Q: The target is the immunity protein Imm6. Every structure and every change in binding discussed here is the output of a computational model that scores predicted interfaces; nothing has been measured.

Target sequence: MRLVEQYNMLLTNAESLLNAYQDNVKDKDFYKEGQRVIGICKEWITNNEITADDIYEIVDSEDGYDIVEFAYWKEITKEESYMWVLLSDIVCVLCSLAYQMEHQKYVPQAIECIIEDKIEEFVIFINQNMKVHEKNIKECIEYFADNLCY

Starting binder sequence: MEKKDFFEIIKTAFDEAIKEAPDNAEILRTVFSKIKLRHLKFLPTLELVKLAKDIVNDYLKEAEEEGNEELIKALNEILETLDKVEEKEKQ

Structure prediction before any mutation:
């Protein structure tokens, strides 16, 4: 299935990104949260009890402790901040794909059109900021751009 | 200012707006989430402020068309906060 292949490709890139920054993430609890995020996105594929709503909570938690907010946390380096921005971008796209594959009638407005809004910006952002992972991410972007459900 | 300071300012403004406009809490949370998840570009703080203003103005236009005076007031107060941040960033 084309959407599932896009989901898996982006998830692989997100995991590679997090692993590449393991030694650069200052706070071990942040790294553990990143690993939990990857795990939930993987379980979405195989566990019917994991839903797109569960993925949404990862990027927009009620308590304000989420990977999006880590990018703005005090005392992290700009490089670590860039990693959290990119990881959260990928997970937002995964969340949008999950809602599409579940055929949900009600999708949070913050996610509803995120793929359409982010394709060009995502390509630019990745090319500018992910040079160490550029081959894997470039492959994903090209696949995503050619196969996005419009 | 630093992006973390901007994020805290806007988060506080929305929290206060929700307290003042509880009948519109869901819409105000939606606006905040849109700003939060749309800021994924590496933009200077000034550009992030402009993006936030664009999103708030979209919802203000809808609130005005509906005559939702409570939401109009709340969104305008948020815009005032964003205007102050924008002026500070231009100095």

The starting binder is the first current lead. Would you be able to tell me whether K3Q on helix 1, made together with H39F on helix 2, damages the interface between this binder and the target?

A: No, the pair likely benefits binding, and the predicted gain is large. In the starting binder, K3 and H39 both pack against the target's Y72, and H39 also hydrogen-bonds to it. Q3 keeps its packing on Y72. F39 packs there too, and its backbone now makes a hydrogen bond to the same residue. Elsewhere the changes are mixed: K34 gains a hydrogen bond to the target's Q109, while L37 loses packing on C92 and I111. A plausible reason for the gain is that phenylalanine, greasier than histidine, suits the aromatic face of Y72, but the two mutations came together and can't be credited separately. Both carry forward in the new lead.

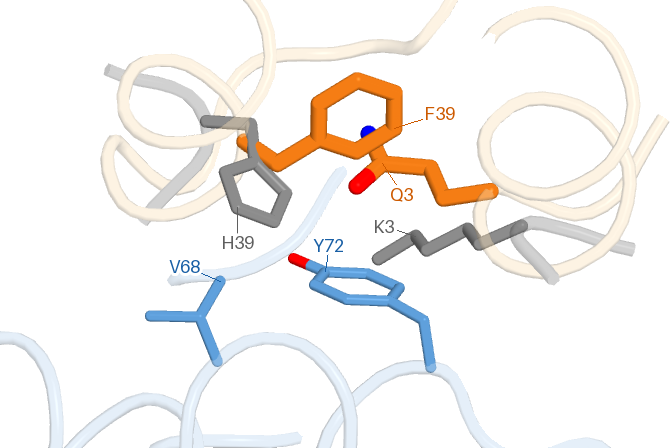
K3Q and H39F beside the target's V68 and Y72, with the old side chains in gray, the new ones in orange and the target's residues in blue. These views use one predicted model apiece and draw its polar contacts as dashes; the description keeps to bonds found in a majority of the models.

Q: Imagine a version of this binder that differs from the current lead only by R29Y, on helix 2. How would its affinity for the target compare?

A: Much lower affinity than the lead, by prediction. The contacts don't explain why. R29 has no steady contact with the target in the lead, so no obvious partner is lost, and the model can't place the Y29 version reliably enough for new contacts to be read. The mutation swaps a charged side chain for a bulky aromatic one, but how that causes harm is not visible. The lead keeps R29.

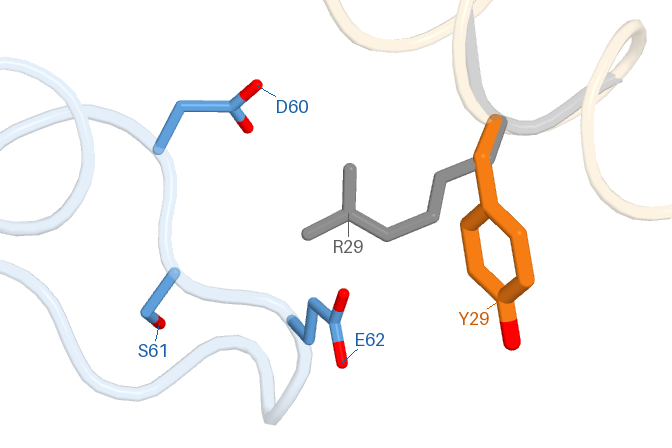
R29Y laid onto the earlier design's pose, near the target's D60, S61 and E62.

Q: What's the likely effect of E8K on helix 1 combined with K36R on helix 2?

A: Likely a loss in binding, and a large one. In the lead, E8 only grazes the target's K74. K36 does far more: it forms salt bridges with the target's D60, D66 and E69 and packs along V68 and E69. With both mutations in place the predicted arrangement is too uncertain to show what replaces those contacts. K8 would bring a positive charge near the positive K74, which may contribute. K36R keeps its charge, so charge alone gives no reason to blame it, though it can't be cleared either. The lead is unchanged.

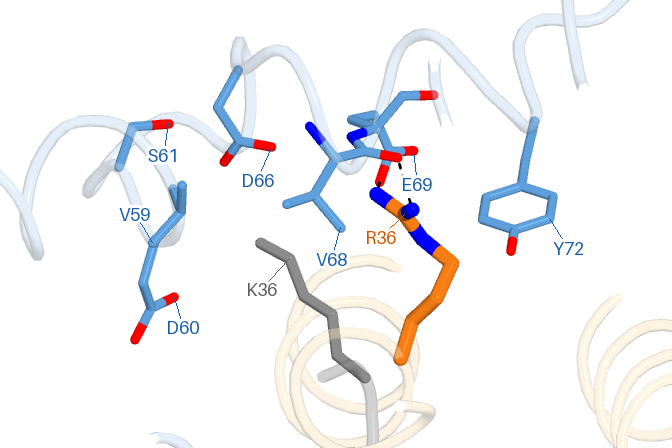
K36R near the target's V59, D60, S61, D66, V68, E69 and Y72.

Q: Determine whether the variant with F7H on helix 1 and S33K on helix 2 retains, exceeds or falls short of the binding of the current lead.

A: It falls far short of it in the model. F7 packs on the target's E69 and Y72, and S33 hydrogen-bonds to the target's D60. The model gives no trustworthy position for H7 or K33, so their own contacts are unknown. Histidine is more polar than phenylalanine and may pack less well on Y72. K33 would at least carry a charge opposite to that of D60, yet the combined design still does badly. Which mutation does the harm is unresolved, and neither is kept.

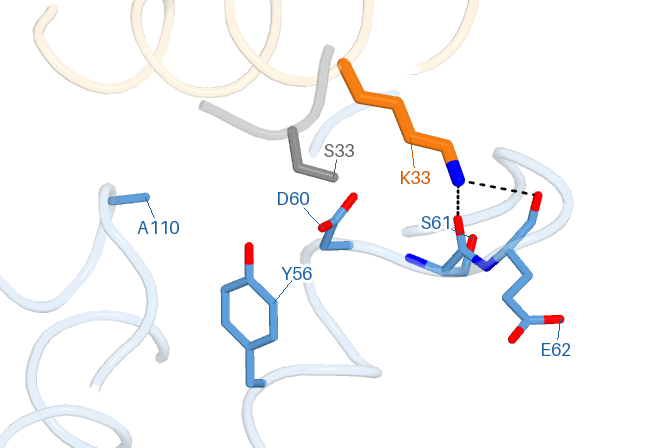
S33K near the target's Y56, D60, S61, E62 and A110.

Q: Does the pair K4F, on helix 1, and K36V, on helix 2, reduce how well the binder holds onto the target?

A: Yes, the predicted hold is greatly reduced. K4 packs on the target's Y72, and its side chain hydrogen-bonds to the backbone of I76. K36 is the lysine that bridges to the target's D60, D66 and E69. Neither F4 nor V36 can offer a charge or a side-chain hydrogen bond, so losing the positive charge beside three acids is a reasonable suspect. That remains an inference: the model doesn't settle on a dependable pose, and the two changes aren't tested apart. Both lysines stay in the lead.

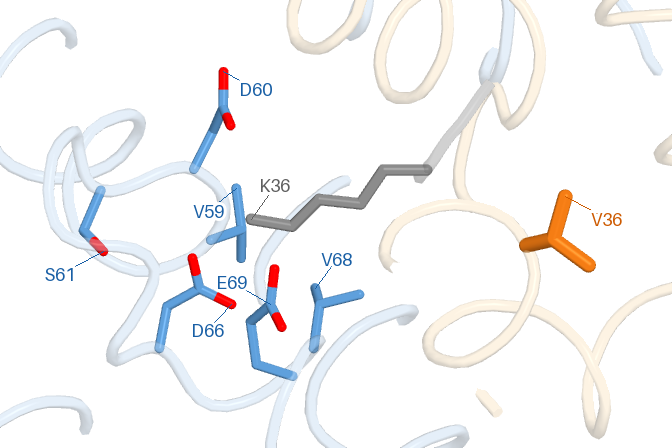
K36V laid onto the earlier design's pose, near the target's V59, D60, S61, D66, V68 and E69.

Q: Would you be able to tell me whether Y59H, on helix 3, damages the interface?

A: No, it likely benefits binding, with a clear predicted improvement. The local contacts don't account for it. Y59 hydrogen-bonds to the target's Q109, whereas H59 makes only slight contact with that residue. The one gain seen elsewhere is L37 packing on the target's I111. That may help, but it is thin evidence for the whole effect. H59 joins the current lead.

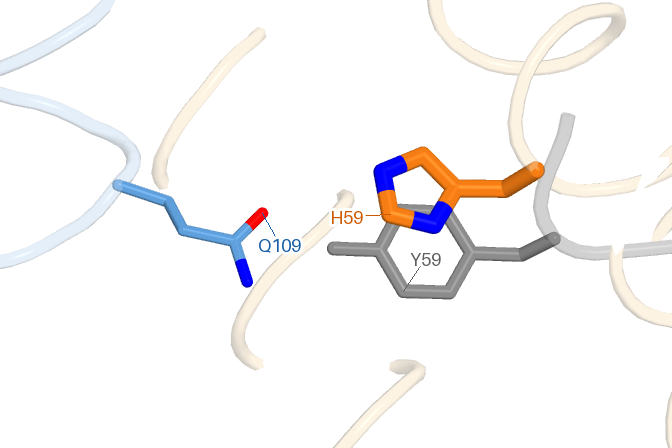
Y59H beside the target's Q109.

Q: Imagine a version that differs from this new lead only by E2A, in the loop before helix 1, and R38K, on helix 2. How would its affinity compare?

A: Higher affinity than the lead, by a clear margin in the predictions. Residue 2 has no steady contact with the target before or after. At position 38 the change is visible: R38 packs on the target's C113, while K38 hydrogen-bonds through its side chain to the backbone of C113 and forms a salt bridge with D117. K36 also gains a hydrogen bond to the backbone of V59, though L37 gives up packing on V68 and I111. The new charge pairing with D117 probably helps, but E2A came along with it and its share is unknown. Both mutations carry forward.

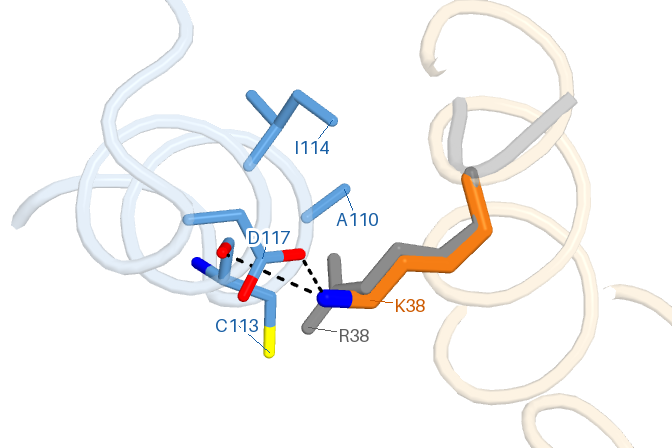
R38K near the target's A110, C113, I114 and D117.

Q: What's the likely effect of F7V on helix 1?

A: Likely a loss in binding, and a severe one. This time position 7 changes alone. F7 packs on the target's E69 and Y72; valine is still greasy, but it is smaller and has no aromatic ring. It probably can't cover Y72 as phenylalanine does, although the model's placement of this variant is too unsure to show the loss directly. The lead keeps F7.

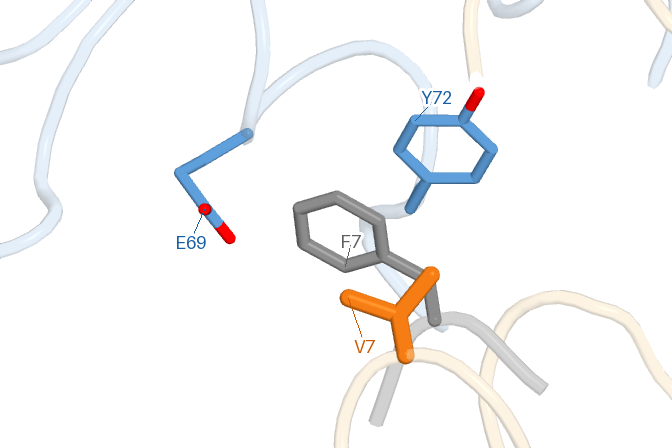
F7V beside the target's E69 and Y72.

Q: Determine whether the K38E variant, on helix 2, retains, exceeds or falls short of the binding of the current lead.

A: It is expected to fall short, plainly though not drastically. K38 holds the backbone of the target's C113 and forms a salt bridge with D117. E38 has only slight contact with C113 and I114, and both of the lysine's polar links are gone. The likely reason is charge: glutamate is negative, as is D117, so attraction gives way to repulsion. K38 remains.

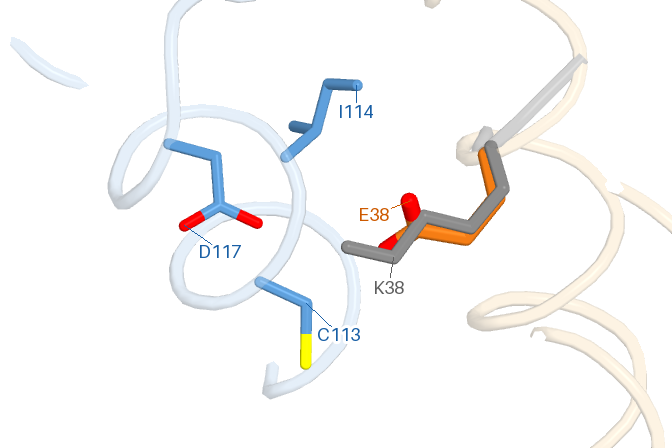
K38E near the target's C113, I114 and D117.

Q: Does L37D together with F39W, both on helix 2, reduce how well the binder holds onto the target?

A: Yes, the hold is predicted to weaken greatly. L37 packs on the target's C92, A110 and I114. F39 packs on Y72 and makes a backbone hydrogen bond to it. No reliable pose emerges for the double mutant, so its contacts can't be compared. The aspartate is the easier one to suspect, since it would put a negative charge among mostly greasy target residues, but the tryptophan is not tested separately. The lead stays as it was.

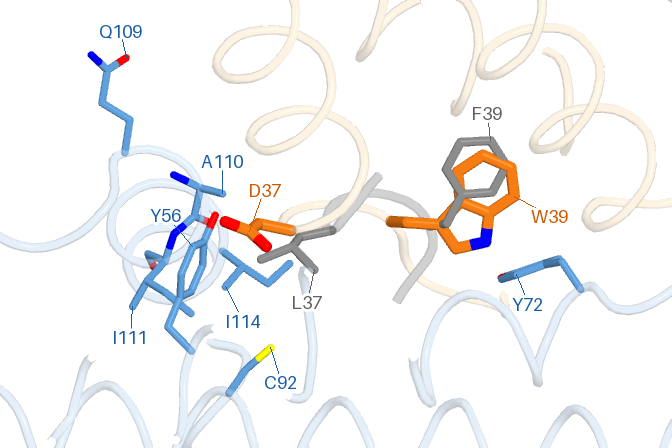
L37D and F39W laid onto the earlier design's pose, near the target's Y56, Y72, C92, Q109, A110, I111 and I114.

Q: Would you be able to tell me whether K36S with L40I, again on helix 2, damages the interface?

A: Yes, binding likely suffers badly, and the binder is modelled in a different pose. In the lead, K36 bridges to the target's D60, D66 and E69 and hydrogen-bonds to the backbone of V59, while L40 packs on V68, V85 and S88. In the new pose, S36 hydrogen-bonds to S88 and, through its own backbone, to Y72; I40 has no lasting contact with the target. Serine can't replace lysine's charge, which may be part of the problem, but the shifted pose and the paired change prevent a firm assignment. Neither mutation is kept.

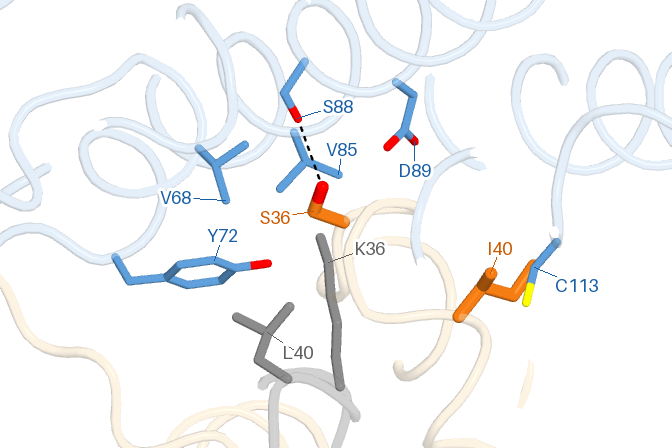
K36S and L40I, with the old binder laid onto the new pose, near the target's V68, Y72, V85, S88, D89 and C113.

Q: Imagine a version that differs from the current lead only by F32T, on helix 2. How would its affinity compare?

A: Much lower affinity, according to the model. The interface offers no explanation: F32 has no steady contact with the target, and the T32 version isn't placed confidently. Threonine is smaller and more polar than phenylalanine, so the damage could lie within the binder itself, but that is only a guess. F32 stays.

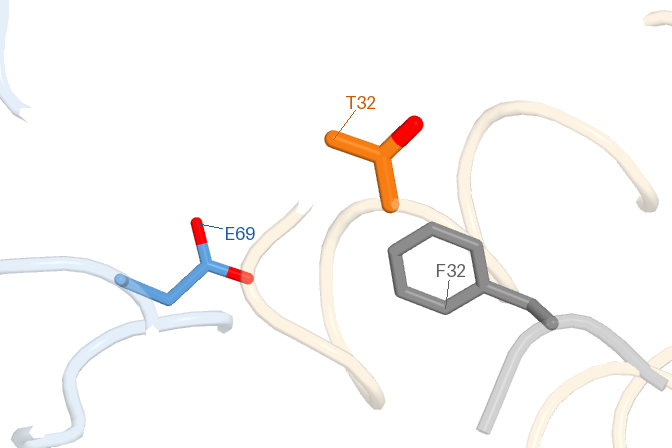
F32T laid onto the earlier design's pose, near the target's E69.

Q: What's the likely effect of L40Q on helix 2?

A: Likely a large loss in binding. L40 packs on the target's V68, V85 and S88. Q40 keeps V68 and S88 and adds D89, but gives up V85. K36 also loses its hydrogen bond to the backbone of V59, and K11 loses its packing on E69, while F42 picks up packing on F144. Glutamine's polar end is probably a poorer match than leucine for the greasy valines. The lead keeps L40.

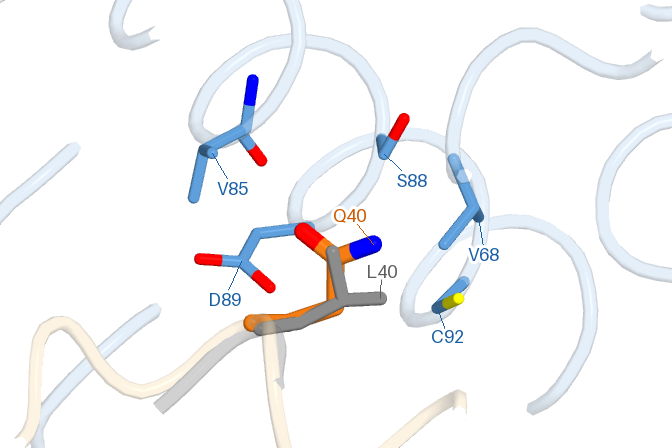
L40Q near the target's V68, V85, S88, D89 and C92.

Q: Determine whether the F7L variant, on helix 1, retains, exceeds or falls short of the binding of the current lead.

A: It falls far short in the predictions. F7 packs on both E69 and Y72 of the target; L7 leaves Y72 and has only a faint contact with E69. Leucine is greasy and fairly large, so what it most clearly lacks is the aromatic ring, a likely reason for the poorer fit against Y72. Losses also appear at K36, which drops its bond to the backbone of V59, and at L37, which no longer packs on C92. F7 stays.

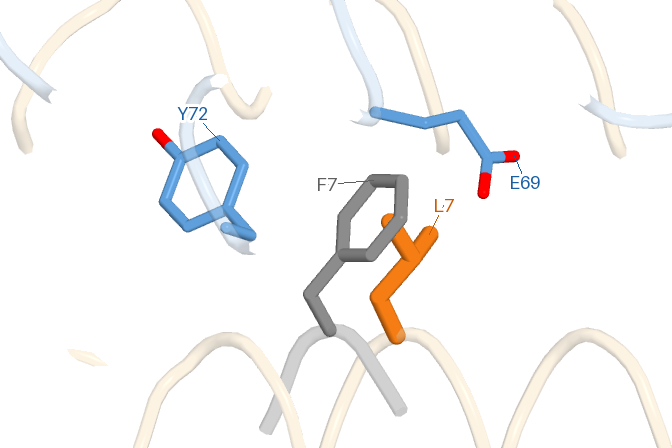
F7L beside the target's E69 and Y72.

Q: Does F7K on helix 1, paired with K41R on helix 2, reduce how well the binder holds onto the target?

A: Yes, a strong reduction is predicted. K7 packs on the target's E69 and forms a salt bridge with it, but the packing on Y72 is gone. K11, which held E69 in the lead, loses both its packing and its salt bridge there, so one charge pairing appears to replace another. At position 41, lysine's packing on I114 and D117 and its salt bridge with D117 give way to arginine packing on I119. Either change could contribute, and they aren't separated. The lead is unchanged.

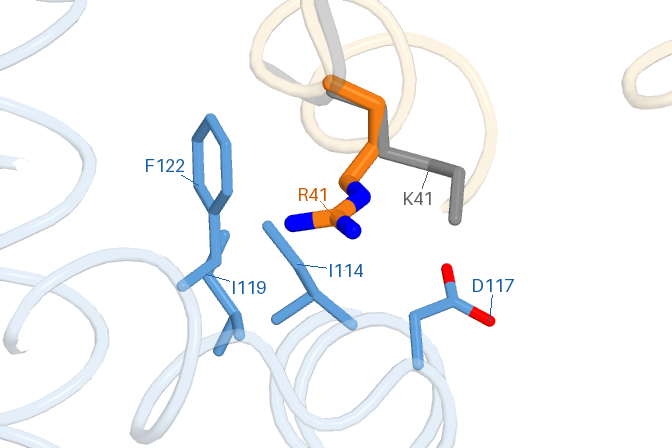
K41R near the target's I114, D117, I119 and F122.

Q: Would you be able to tell me whether L40F, on helix 2, damages the interface?

A: Yes, binding likely suffers heavily. L40 packs on the target's V68, V85 and S88, whereas F40 packs only on D89. L37 gains packing on V68, but K34 loses its packing on C113, and K36 and K38 lose their hydrogen bonds to the backbones of V59 and C113. Phenylalanine is greasy enough, so its greater bulk is the likelier fault. L40 remains.

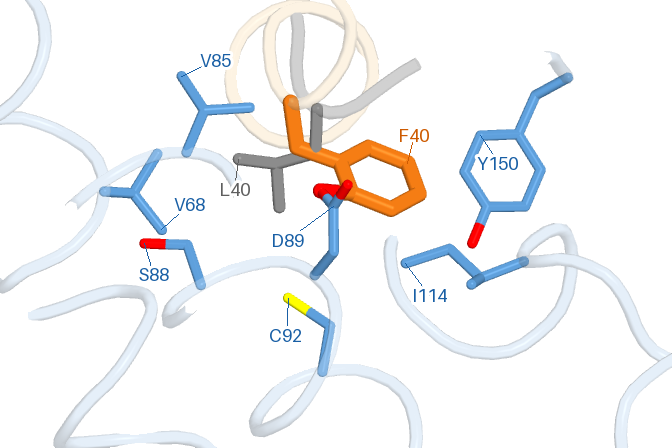
L40F near the target's V68, V85, S88, D89, C92, I114 and Y150.

Q: Imagine a version that differs from the current lead only by T30Q and K34S, both on helix 2. How would its affinity compare?

A: Much lower affinity than the lead, as modelled. T30 packs on the target's Q109, and Q30 has no steady contact in its place. K34 hydrogen-bonds to Q109 and packs on Q109, A110 and C113; S34 keeps only a light touch on A110. Serine's short side chain probably reaches too little of this surface, though T30Q may share the blame. The lead keeps T30 and K34.

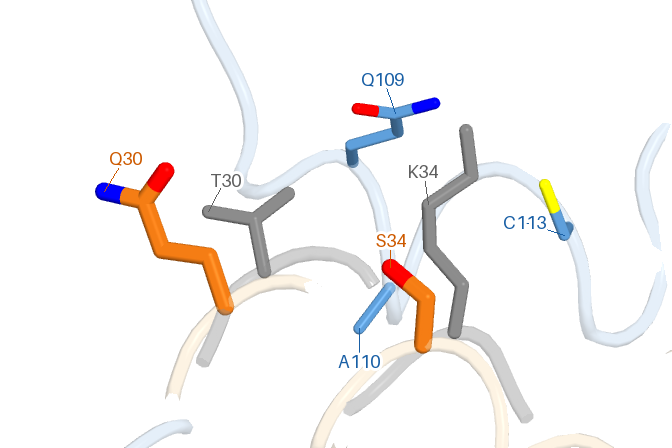
T30Q and K34S near the target's Q109, A110 and C113.

Q: Which design is the overall best, then?

A: The lead formed by adding E2A and R38K, which nothing after it surpasses. Relative to the starting binder it carries E2A, K3Q, R38K, H39F and Y59H, and its predicted binding is far better.

Final binder sequence: MAQKDFFEIIKTAFDEAIKEAPDNAEILRTVFSKIKLKFLKFLPTLELVKLAKDIVNDHLKEAEEEGNEELIKALNEILETLDKVEEKEKQ

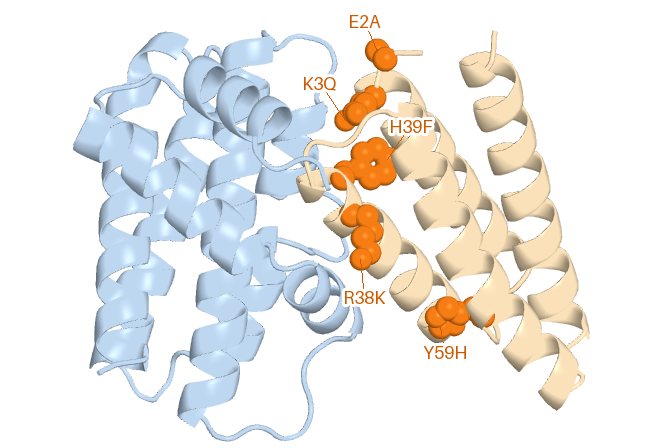
The whole final complex, with the target in pale blue, the binder in pale orange and the side chains that differ from the start as orange spheres.

Q: What does this target want from a binder?

A: The predictions favor a helix 2 that carries most of the interface, with helix 1 covering Y72 and E69. The clearest need is at position 7: a large, greasy, aromatic side chain against the target's Y72. Valine and leucine each fail there alone, and histidine and lysine fail in pairs. Position 39 also faces Y72 and seems to favor phenylalanine, though its gain came with K3Q.

Position 40 favors leucine beside V68 and V85. Glutamine and phenylalanine each do much worse alone, so both greasiness and size seem to matter. Leucine also looks suitable at position 37, near C92, A110 and I114, but its only replacement, aspartate, was paired with another change.

The target's acids call for positive charge. Lysine at position 38 suits D117, and glutamate there is predicted to be worse. Lysine at position 36 sits among D60, D66 and E69; every replacement tried there does badly, but always alongside a second mutation. Lysines at 4, 11, 34 and 41 also make useful-looking contacts, with the same caution for those changed only in pairs and with K11 never changed directly.

What to avoid, on these predictions, is a small or non-aromatic residue at 7, a polar or bulkier one at 40, and negative charge facing D117. R29 and F32 are also best left alone: each single mutation there is costly, even though neither residue steadily touches the target. H59 is favored over tyrosine for reasons the contacts don't reveal.